Mutational analysis of a minibinder against a CopG-like protein

The target is a CopG-like ribbon-helix-helix domain-containing protein from Chloroflexota.

Target sequence: MTLQTVTLHLPEDLYQRLQRAAKLTYRSVDEVVVTTINATLVAPPNLPSELADELAAMRLSSDDALWAAAQPSLSPAEAHRLKQINHTAGERPLSHSEAVEQETLLKAYHHSILRRAQALAILAQRGHTVSPENLAPASSL

Starting binder sequence: SSLSDDELAERLRAMRLAEALQLFIHAVVEYIRRRERNPGGSRPDALPFEKFDEIFQSIVRAYSQ

Structure prediction before any mutation:
């Protein structure tokens, strides 16, 4: 791991809070900042780094961005095609081209459902009412 | 200031929804991990993708009441 240096200009109130937290926990201000950043940006392990970083960074997103992220990313046609391929796979082995298509659509589906779930979890934590009425009805997948 | 009973119930419901969605995220992540470890998969133990959508919708419905 290679350390990087960042210089920050902090509002006085924030700096005093960091100093107080450092004192109470027997840590340096630097350690408190790093710990706080890590706690905010923690990502689920074993995901592709881009998706993991996106899910972690969503905690910093605006409410409007989160409501947009809660919508499905797959088109109705893509969702229908994925259902067809999965049904076919239950009846016979997929061809090479079908297997590649399935993997592509499945990755897109996983990305979509993870993003949607994360967005709604954050919105609920922020105190928003999340209900079926707030979501697009009859969405693909 | 004190919350009304209705406001407290709403906040508890929102906390439970957020927890259920985090558990759902972990379940999907574990499914992806298992699939990547066994790309040829001779025996499917994983849920179909339609089940994840069904579970997701059920979570939202269950915690909206």
């Amino acid at each position: 791991m290679t350390l990087q240096t960042v210089t920050l200009h902090l509002p006085e109130d924030l700096y005093q809070r960091l100093q107080r937290a450092a004192k109470l926990t027997y840590r340096s201000v630097d350690e408190v900042v790093v710990t706080t950043i890590n706690a905010t940006l923690v990502a689920p392990p074993n995901l592709p780094s881009e998706l993991a970083d996106e899910l972690a960074a969503m905690r910093l997103s605006s409410d409007d961005a989160l409501w947009a992220a809660a919508q499905p990313s797959l088109s109705p046609a893509e969702a229908h095609r994925l259902k067809q391929i999965n049904h076919t796979a239950g009846e016979r082995p997929l061809s090479h081209s079908e297997a590649v298509e399935q993997e592509t659509l499945l990755k897109a589906y996983h990305h979509s459902i993870l993003r949607r779930a994360q967005a709604l979890a954050i919105l609920a934590q922020r105190g928003h009412t999340v209900s079926p009425e707030n979501l697009a009805p009859a969405s693909s997948l | 200031s004190s919350l009304s009973d209705d406001e407290l119930a709403e906040r508890l419901r929102a906390m439970r929804l957020a927890e259920a969605l985090q558990l759902f995220i972990h379940a999907v992540v574990e499914y992806i991990r298992r699939r990547e470890r066994n790309p040829g998969g001779s025996r499917p133990d994983a849920l179909p993708f339609e089940k994840f959508d069904e579970i997701f919708q059920s979570i939202v419905r269950a915690y909206s009441q």

All structures and outcomes below are computed predictions, and none comes from a laboratory measurement.

Design 1. The binder mutations I25W (helix 1), F49H and E50T (helix 2) are expected to reduce affinity sharply relative to the starting design, the initial parent. W25 keeps the contacts of I25 with target L114, A117 and Q118, extends to P44 and L55, and hydrogen-bonds to the L114 backbone. H49 forms a hydrogen bond to target N86 but loses the packing of F49 against L82 and K83, while position 50 stays marginal. A bulky indole or the lost nonpolar packing could outweigh the added contacts.

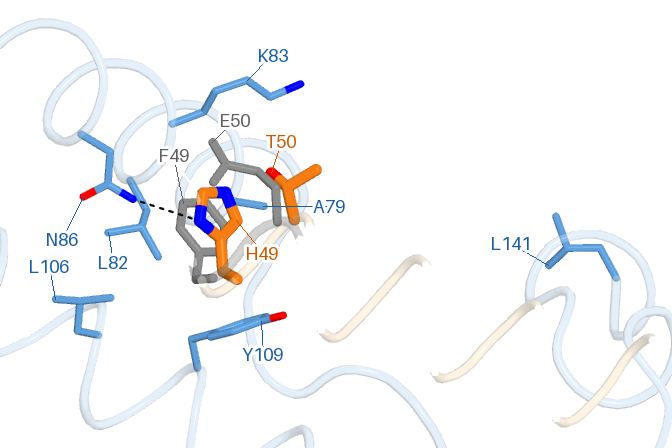
F49H and E50T near target L82, K83, N86 and Y109, with old side chains in gray, new ones in orange and target residues in blue. Dashes in these pictures mark polar contacts in a single prediction; some don't hold up in repeat predictions, and the text doesn't count them.

Design 2. With F49E, F52Y and F56A, all in helix 2, the binder is predicted to bind worse than the parent. The F56 ring lies against target I113, R116, A117 and L120, whereas alanine leaves that patch and touches only L135. E49 hydrogen-bonds to target N86 but gives up K83, and Y52 packs against target Y109 and H110. Uncovering the largely hydrophobic patch is a plausible cost, as is placing a charge beside target L82.

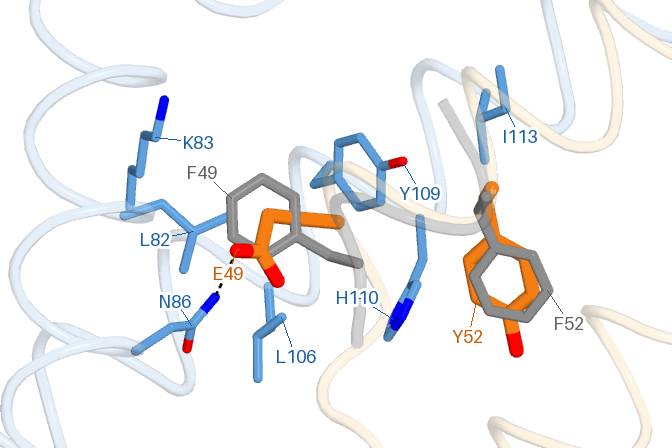
F49E and F52Y with target L82, N86, Y109 and H110.

Design 3. Combining R33Y, E36S and F56D is expected to reduce affinity greatly. The model cannot place this binder with confidence, so its contacts are unknown. In the parent, R33 rests against target loop residue N46 and E36 only grazes it. F56D is the likeliest cause, since it would put a carboxylate, which is costly to strip of water, against target I113 and L120.

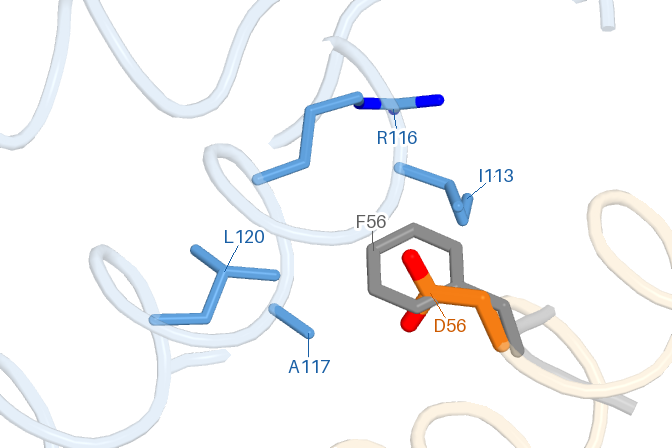
F56D overlaid on the parent's pose, with target I113, R116, A117 and L120.

Design 4. The variant carrying I25Q, R33Q and F56Y is predicted to bind much worse. Q33 and Y56 keep the parent's packing partners. Q25 does too, and adds hydrogen bonds to target Q118 and the L114 backbone, while binder Q22 loses its own bond to Q118. The contacts change too little to explain so large a drop, although a polar amide at 25 and a hydroxyl at 56 may both suit their greasy surroundings poorly.

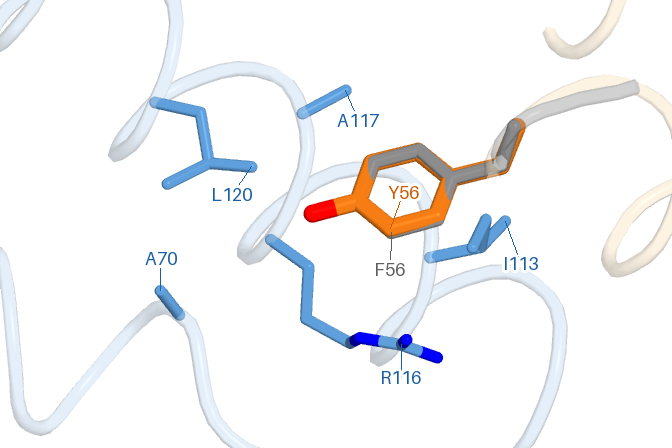
F56Y with target I113, R116, A117 and L120.

Design 5. Together, V29I, R35Y and Q57M leave predicted affinity about unchanged, and the parent is kept. The larger I29 adds target N46 to its contact with L47. M57 reaches target P132 and L135, which Q57 does not. Y35 stays against target L106 but cannot form the salt bridge that R35 makes with E103. Either that bridge matters little or the new packing offsets its loss.

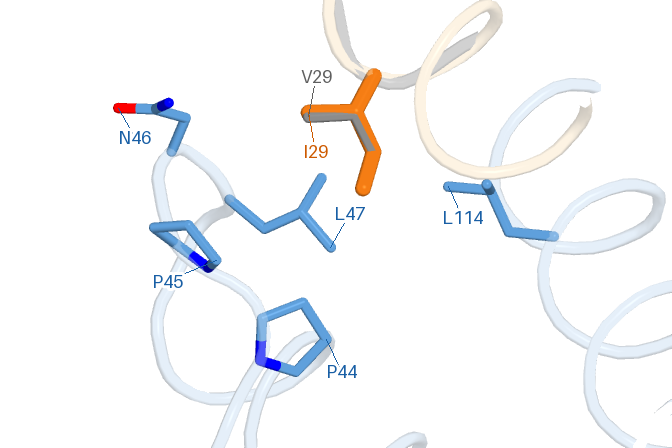
V29I with target N46 and L47.

Design 6. A18D and Q22M, a turn apart in helix 1, are expected to reduce affinity. D18 remains against target A121 and Q125 and gains a hydrogen bond to Q125, but it brings a charge to a site previously filled by a methyl group. M22 cannot reproduce the hydrogen bond from Q22 to target Q118 and makes only glancing contact. Binder E10 also loses its bond to target T129. The original pairing of nonpolar with nonpolar and amide with amide appears to fit better.

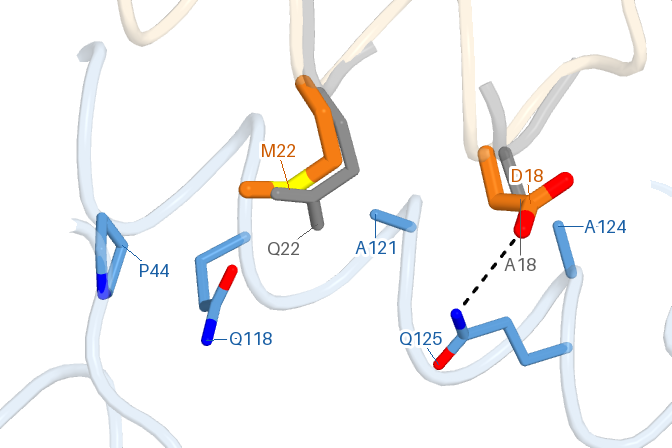
A18D and Q22M with target Q118, A121 and Q125.

Design 7. A large reduction in affinity is predicted for A14Q, L21K and R33K in helix 1. No reliable binding mode emerges. In the parent, L21 covers target A117, L120 and A121, a nonpolar surface that offers no partner for a lysine's charge. L21K is therefore the main suspect, since A14 only brushes target A124 and R33K conserves the charge beside N46.

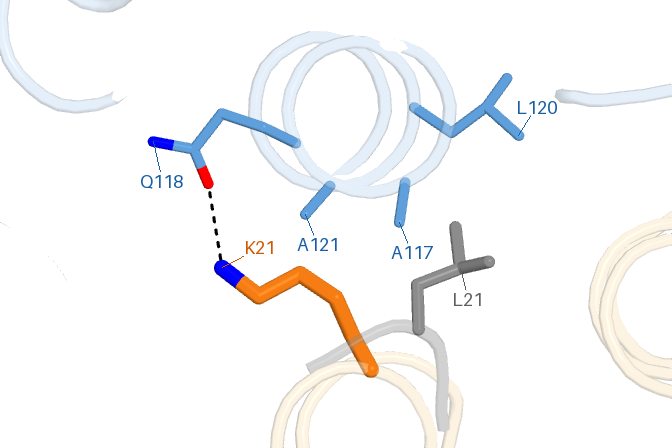
L21K with target A117, L120 and A121.

Design 8. V60I and R61M, near the end of helix 2, have no clear effect on predicted binding and are not carried forward. I60 keeps the contacts of V60 with target S131 and P132 but loses L135. M61 packs against P132, which R61 hardly reaches. This target loop seems to accept either valine or isoleucine at binder position 60.

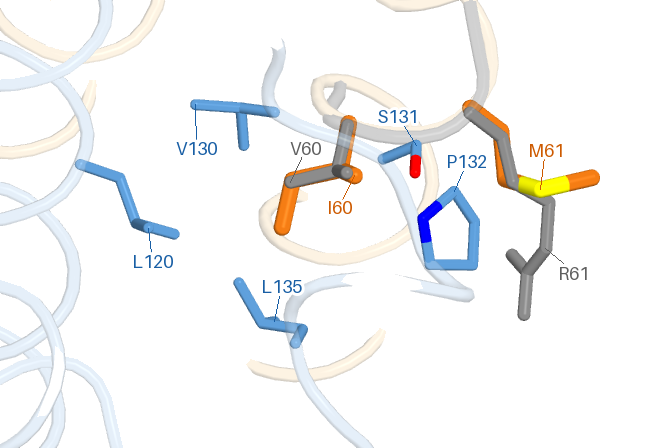
V60I and R61M with target S131, P132 and L135.

Design 9. A binder with A18M, R35Y and F49L is predicted to bind worse. M18 gains no partners beyond target A121 and Q125, and Y35 again gives up the salt bridge to E103. L49 retains target L82 and Y109 but loses K83 and N86. Because R35Y is tolerated in design 5, crowding at 18 or reduced coverage at 49 is the more likely explanation.

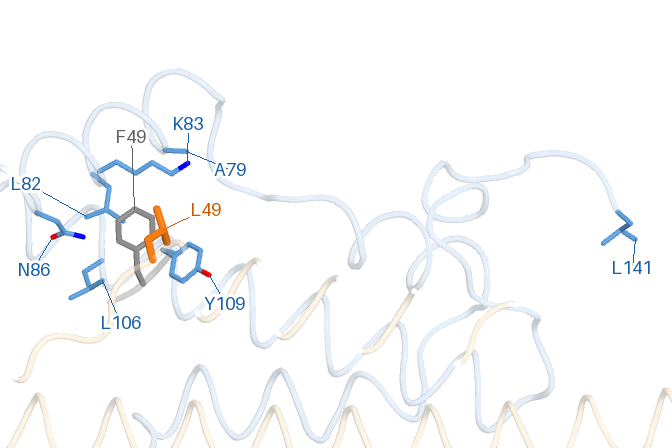
F49L with target L82, K83, N86 and Y109.

Design 10. The paired mutations F49Y and F56Y are expected to reduce affinity. Both rings keep their target partners: L82, K83, N86 and Y109 for position 49, and I113, R116, A117 and L120 for position 56. Nearby, binder V60 loses target L135 and binder S64 gains a hydrogen bond to the V130 backbone. Neither new hydroxyl finds a hydrogen bond on the target, so partly burying one or both may carry a penalty.

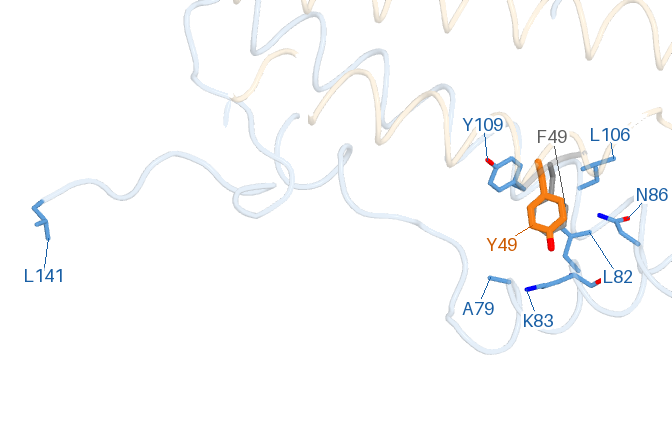
F49Y with target L82, K83, N86 and Y109.

Design 11. Predicted affinity stays about level with R33E, F56L and V60I, so the parent stands. E33 still lies against target N46 despite the charge reversal. L56 retains only target I113, while I60 trades L135 for V130, and binder D53 gains a salt bridge to target R116. The ring at 56 thus seems replaceable by an aliphatic side chain, at least with these accompanying changes.

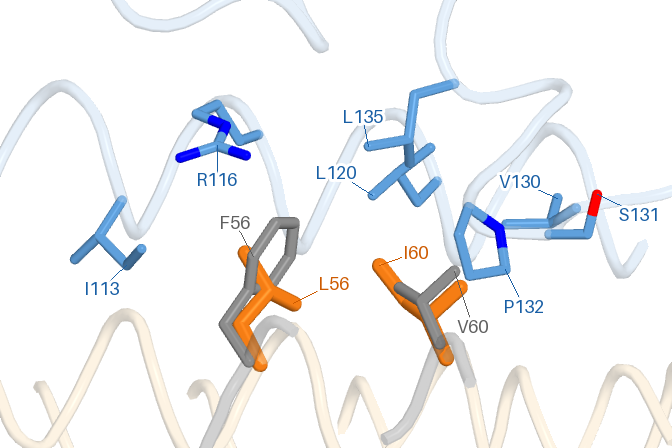
V60I and F56L with target I113, R116, V130 and P132.

Design 12. The helix 1 mutations L17H and R35Y give a design predicted to bind worse. L17 sits against target A124 and V130, and R35 pairs with E103, but neither replacement holds a persistent contact. Given the neutral result of design 5, which also contains R35Y, the more probable cause is the polar imidazole failing to replace leucine on a small hydrophobic patch.

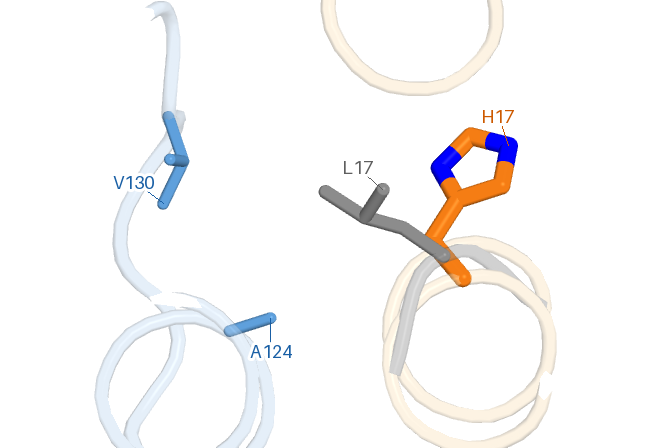
L17H with target A124 and V130.

Design 13. E10R, I25T and R35D, spread along helix 1, are expected to reduce affinity. R10 hydrogen-bonds to the backbone of target G127, replacing the bond from E10 to T129. The smaller, more polar T25 keeps only target L114, and binder Q22 again loses Q118. D35 has no lasting contact and carries the same charge as target E103. Both the thinner packing and the loss of charge complementarity could contribute.

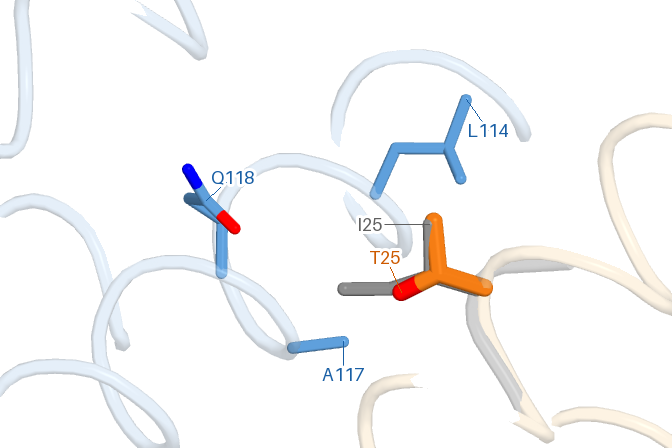
I25T with target L114, A117 and Q118.

Design 14. With A14Y and Y31T in helix 1 and V60W in helix 2, the binder is predicted to bind far worse. Y14 spreads over target A124 and loop residues G127 to T129, hydrogen-bonding to T129, and W60 bonds to the V130 backbone. T31 largely loses the contact of Y31 with target H110. The binder also shifts on the target, and its E10, F24 and F49 lose T129, I113 and N86, respectively. Large rings beside the same target loop may push the binder out of position.

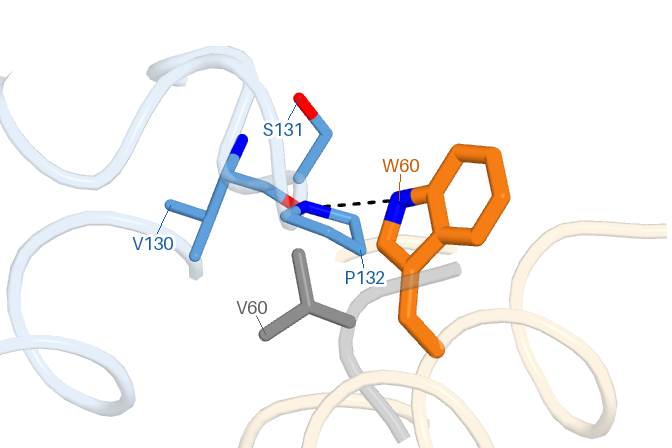
V60W with target V130, S131 and P132, with the parent overlaid on the new pose.

Design 15. The combination of A14N, F49P and V60I is expected to enhance affinity, and it becomes the parent. N14 packs against target A124, which alanine only skims, and I60 exchanges L135 for V130. P49 loses target K83 and N86 but keeps L82 and Y109, including the backbone hydrogen bond to Y109, and reaches L106. Binder D53 adds packing and a further hydrogen bond with Y109. Proline may stiffen the start of helix 2, which would distinguish it from the other replacements at 49. V60I appears earlier in neutral designs, which points toward the other mutations without isolating either.

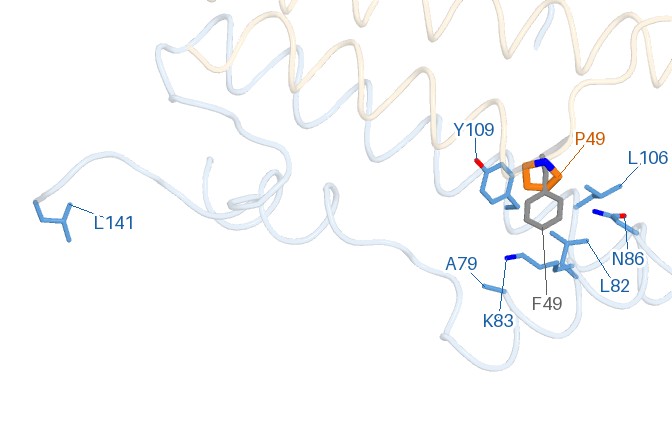
F49P with target L82, L106 and Y109.

Design 16. Adding F52L and Q57M to the new parent yields a design predicted to bind better still, and both mutations are carried forward. L52 keeps the contact of F52 with target Y109 using a smaller side chain. M57 replaces a polar residue at the fringe of the interface and packs against target P132 and L135, plausibly extending the hydrophobic surface next to binder I60. Q57M is also part of the neutral design 5, so the gain may depend on F52L or on the new background.

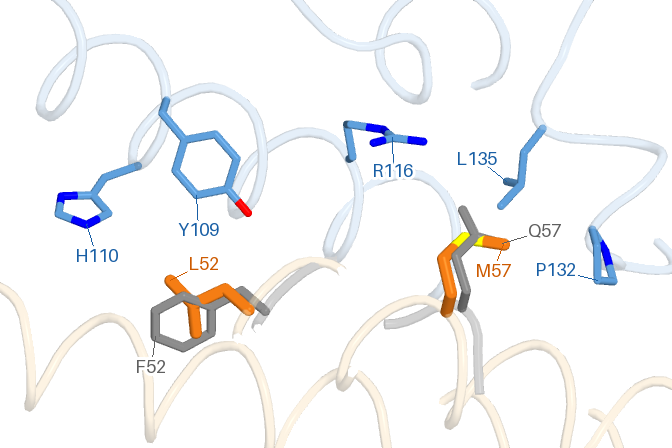
F52L and Q57M with target Y109, P132 and L135.

Design 17. R35K and D53N make little difference to predicted affinity and are not retained. K35 loses the salt bridge to target E103 and only grazes L106. N53 keeps the backbone hydrogen bond to target Y109 but gives up the other interactions of D53 with that residue, and it and binder P49 now touch target L141. As in design 5, the E103 bridge appears dispensable.

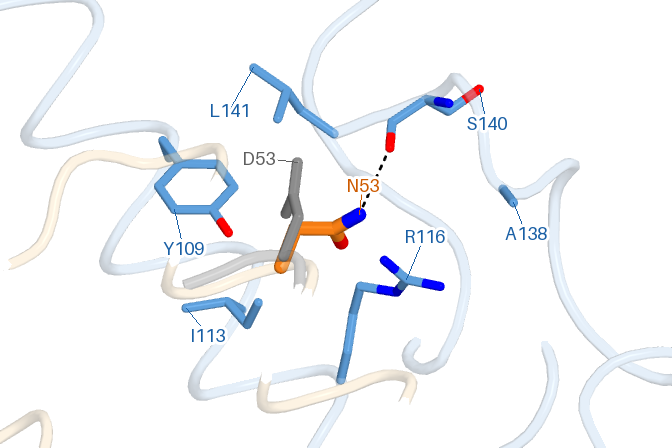
D53N with target Y109 and L141.

Design 18. I32V in helix 1 and L52E in helix 2 are expected to reduce affinity. V32 still touches target H110 with a shorter side chain. E52 stays against target Y109 and gains a hydrogen bond to H110. No packing partner is lost at either position, so the contacts alone do not explain the result, though desolvating a carboxylate beside Y109 may cost more than the new bond returns.

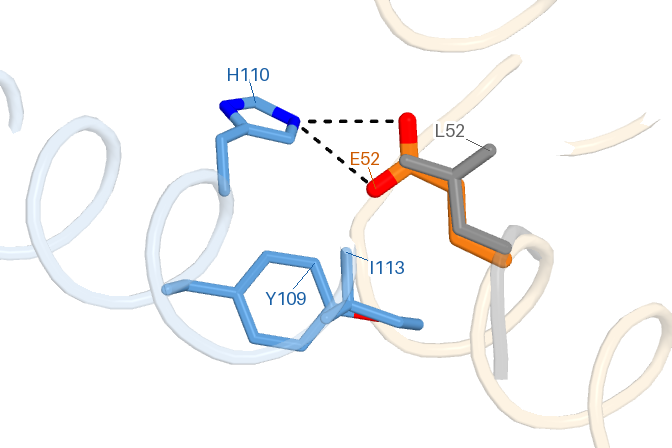
L52E with target Y109, H110 and I113.

The best design overall is design 16, which carries A14N, F49P, F52L, Q57M and V60I. It has a confidently modelled interface and is predicted to bind better than the starting design.

Final binder sequence: SSLSDDELAERLRNMRLAEALQLFIHAVVEYIRRRERNPGGSRPDALPPEKLDEIFMSIIRAYSQ

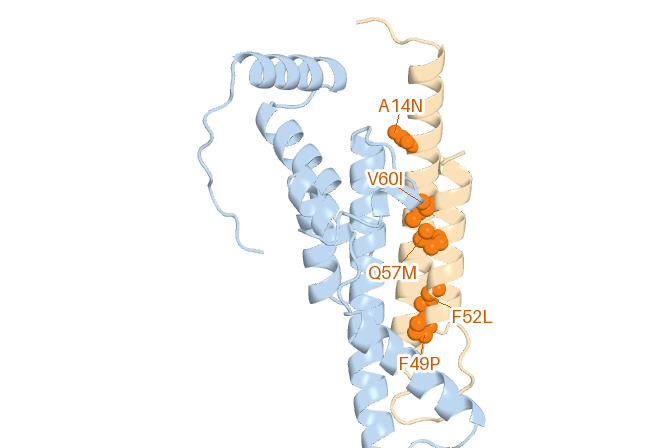
The final complex, with the target in pale blue, the binder in pale orange and the side chains that differ from the start as orange spheres.

Because every design changes several residues, the preferences at individual positions are inferences. The predictions favor a hydrophobic face on binder helix 1, with L17, A18, L21, F24, I25 and V28 covering the target helix from I113 to Q125 and the adjacent V130. Polar contacts belong at its edges, where binder E10 meets target T129 and Q22 meets Q118. A modest side chain such as asparagine suits position 14, while positions 33 and 35 appear more permissive.

In helix 2, the predictions favor proline at 49 and leucine at 52 around target Y109, with the backbone hydrogen bonds from binder positions 49 and 53 preserved. Position 56 calls for phenylalanine, or possibly leucine, against target I113. Methionine at 57 and isoleucine at 60 suit the target surface from V130 to L135.

The predictions disfavor charged or polar side chains at binder positions 17, 18, 21, 25 and 56, glutamate at 52, alanine at 56, and large rings at 14, 25 and 60. Against this target, extra hydrogen bonds repeatedly fail to improve predicted affinity when they come at the expense of well-fitted nonpolar packing.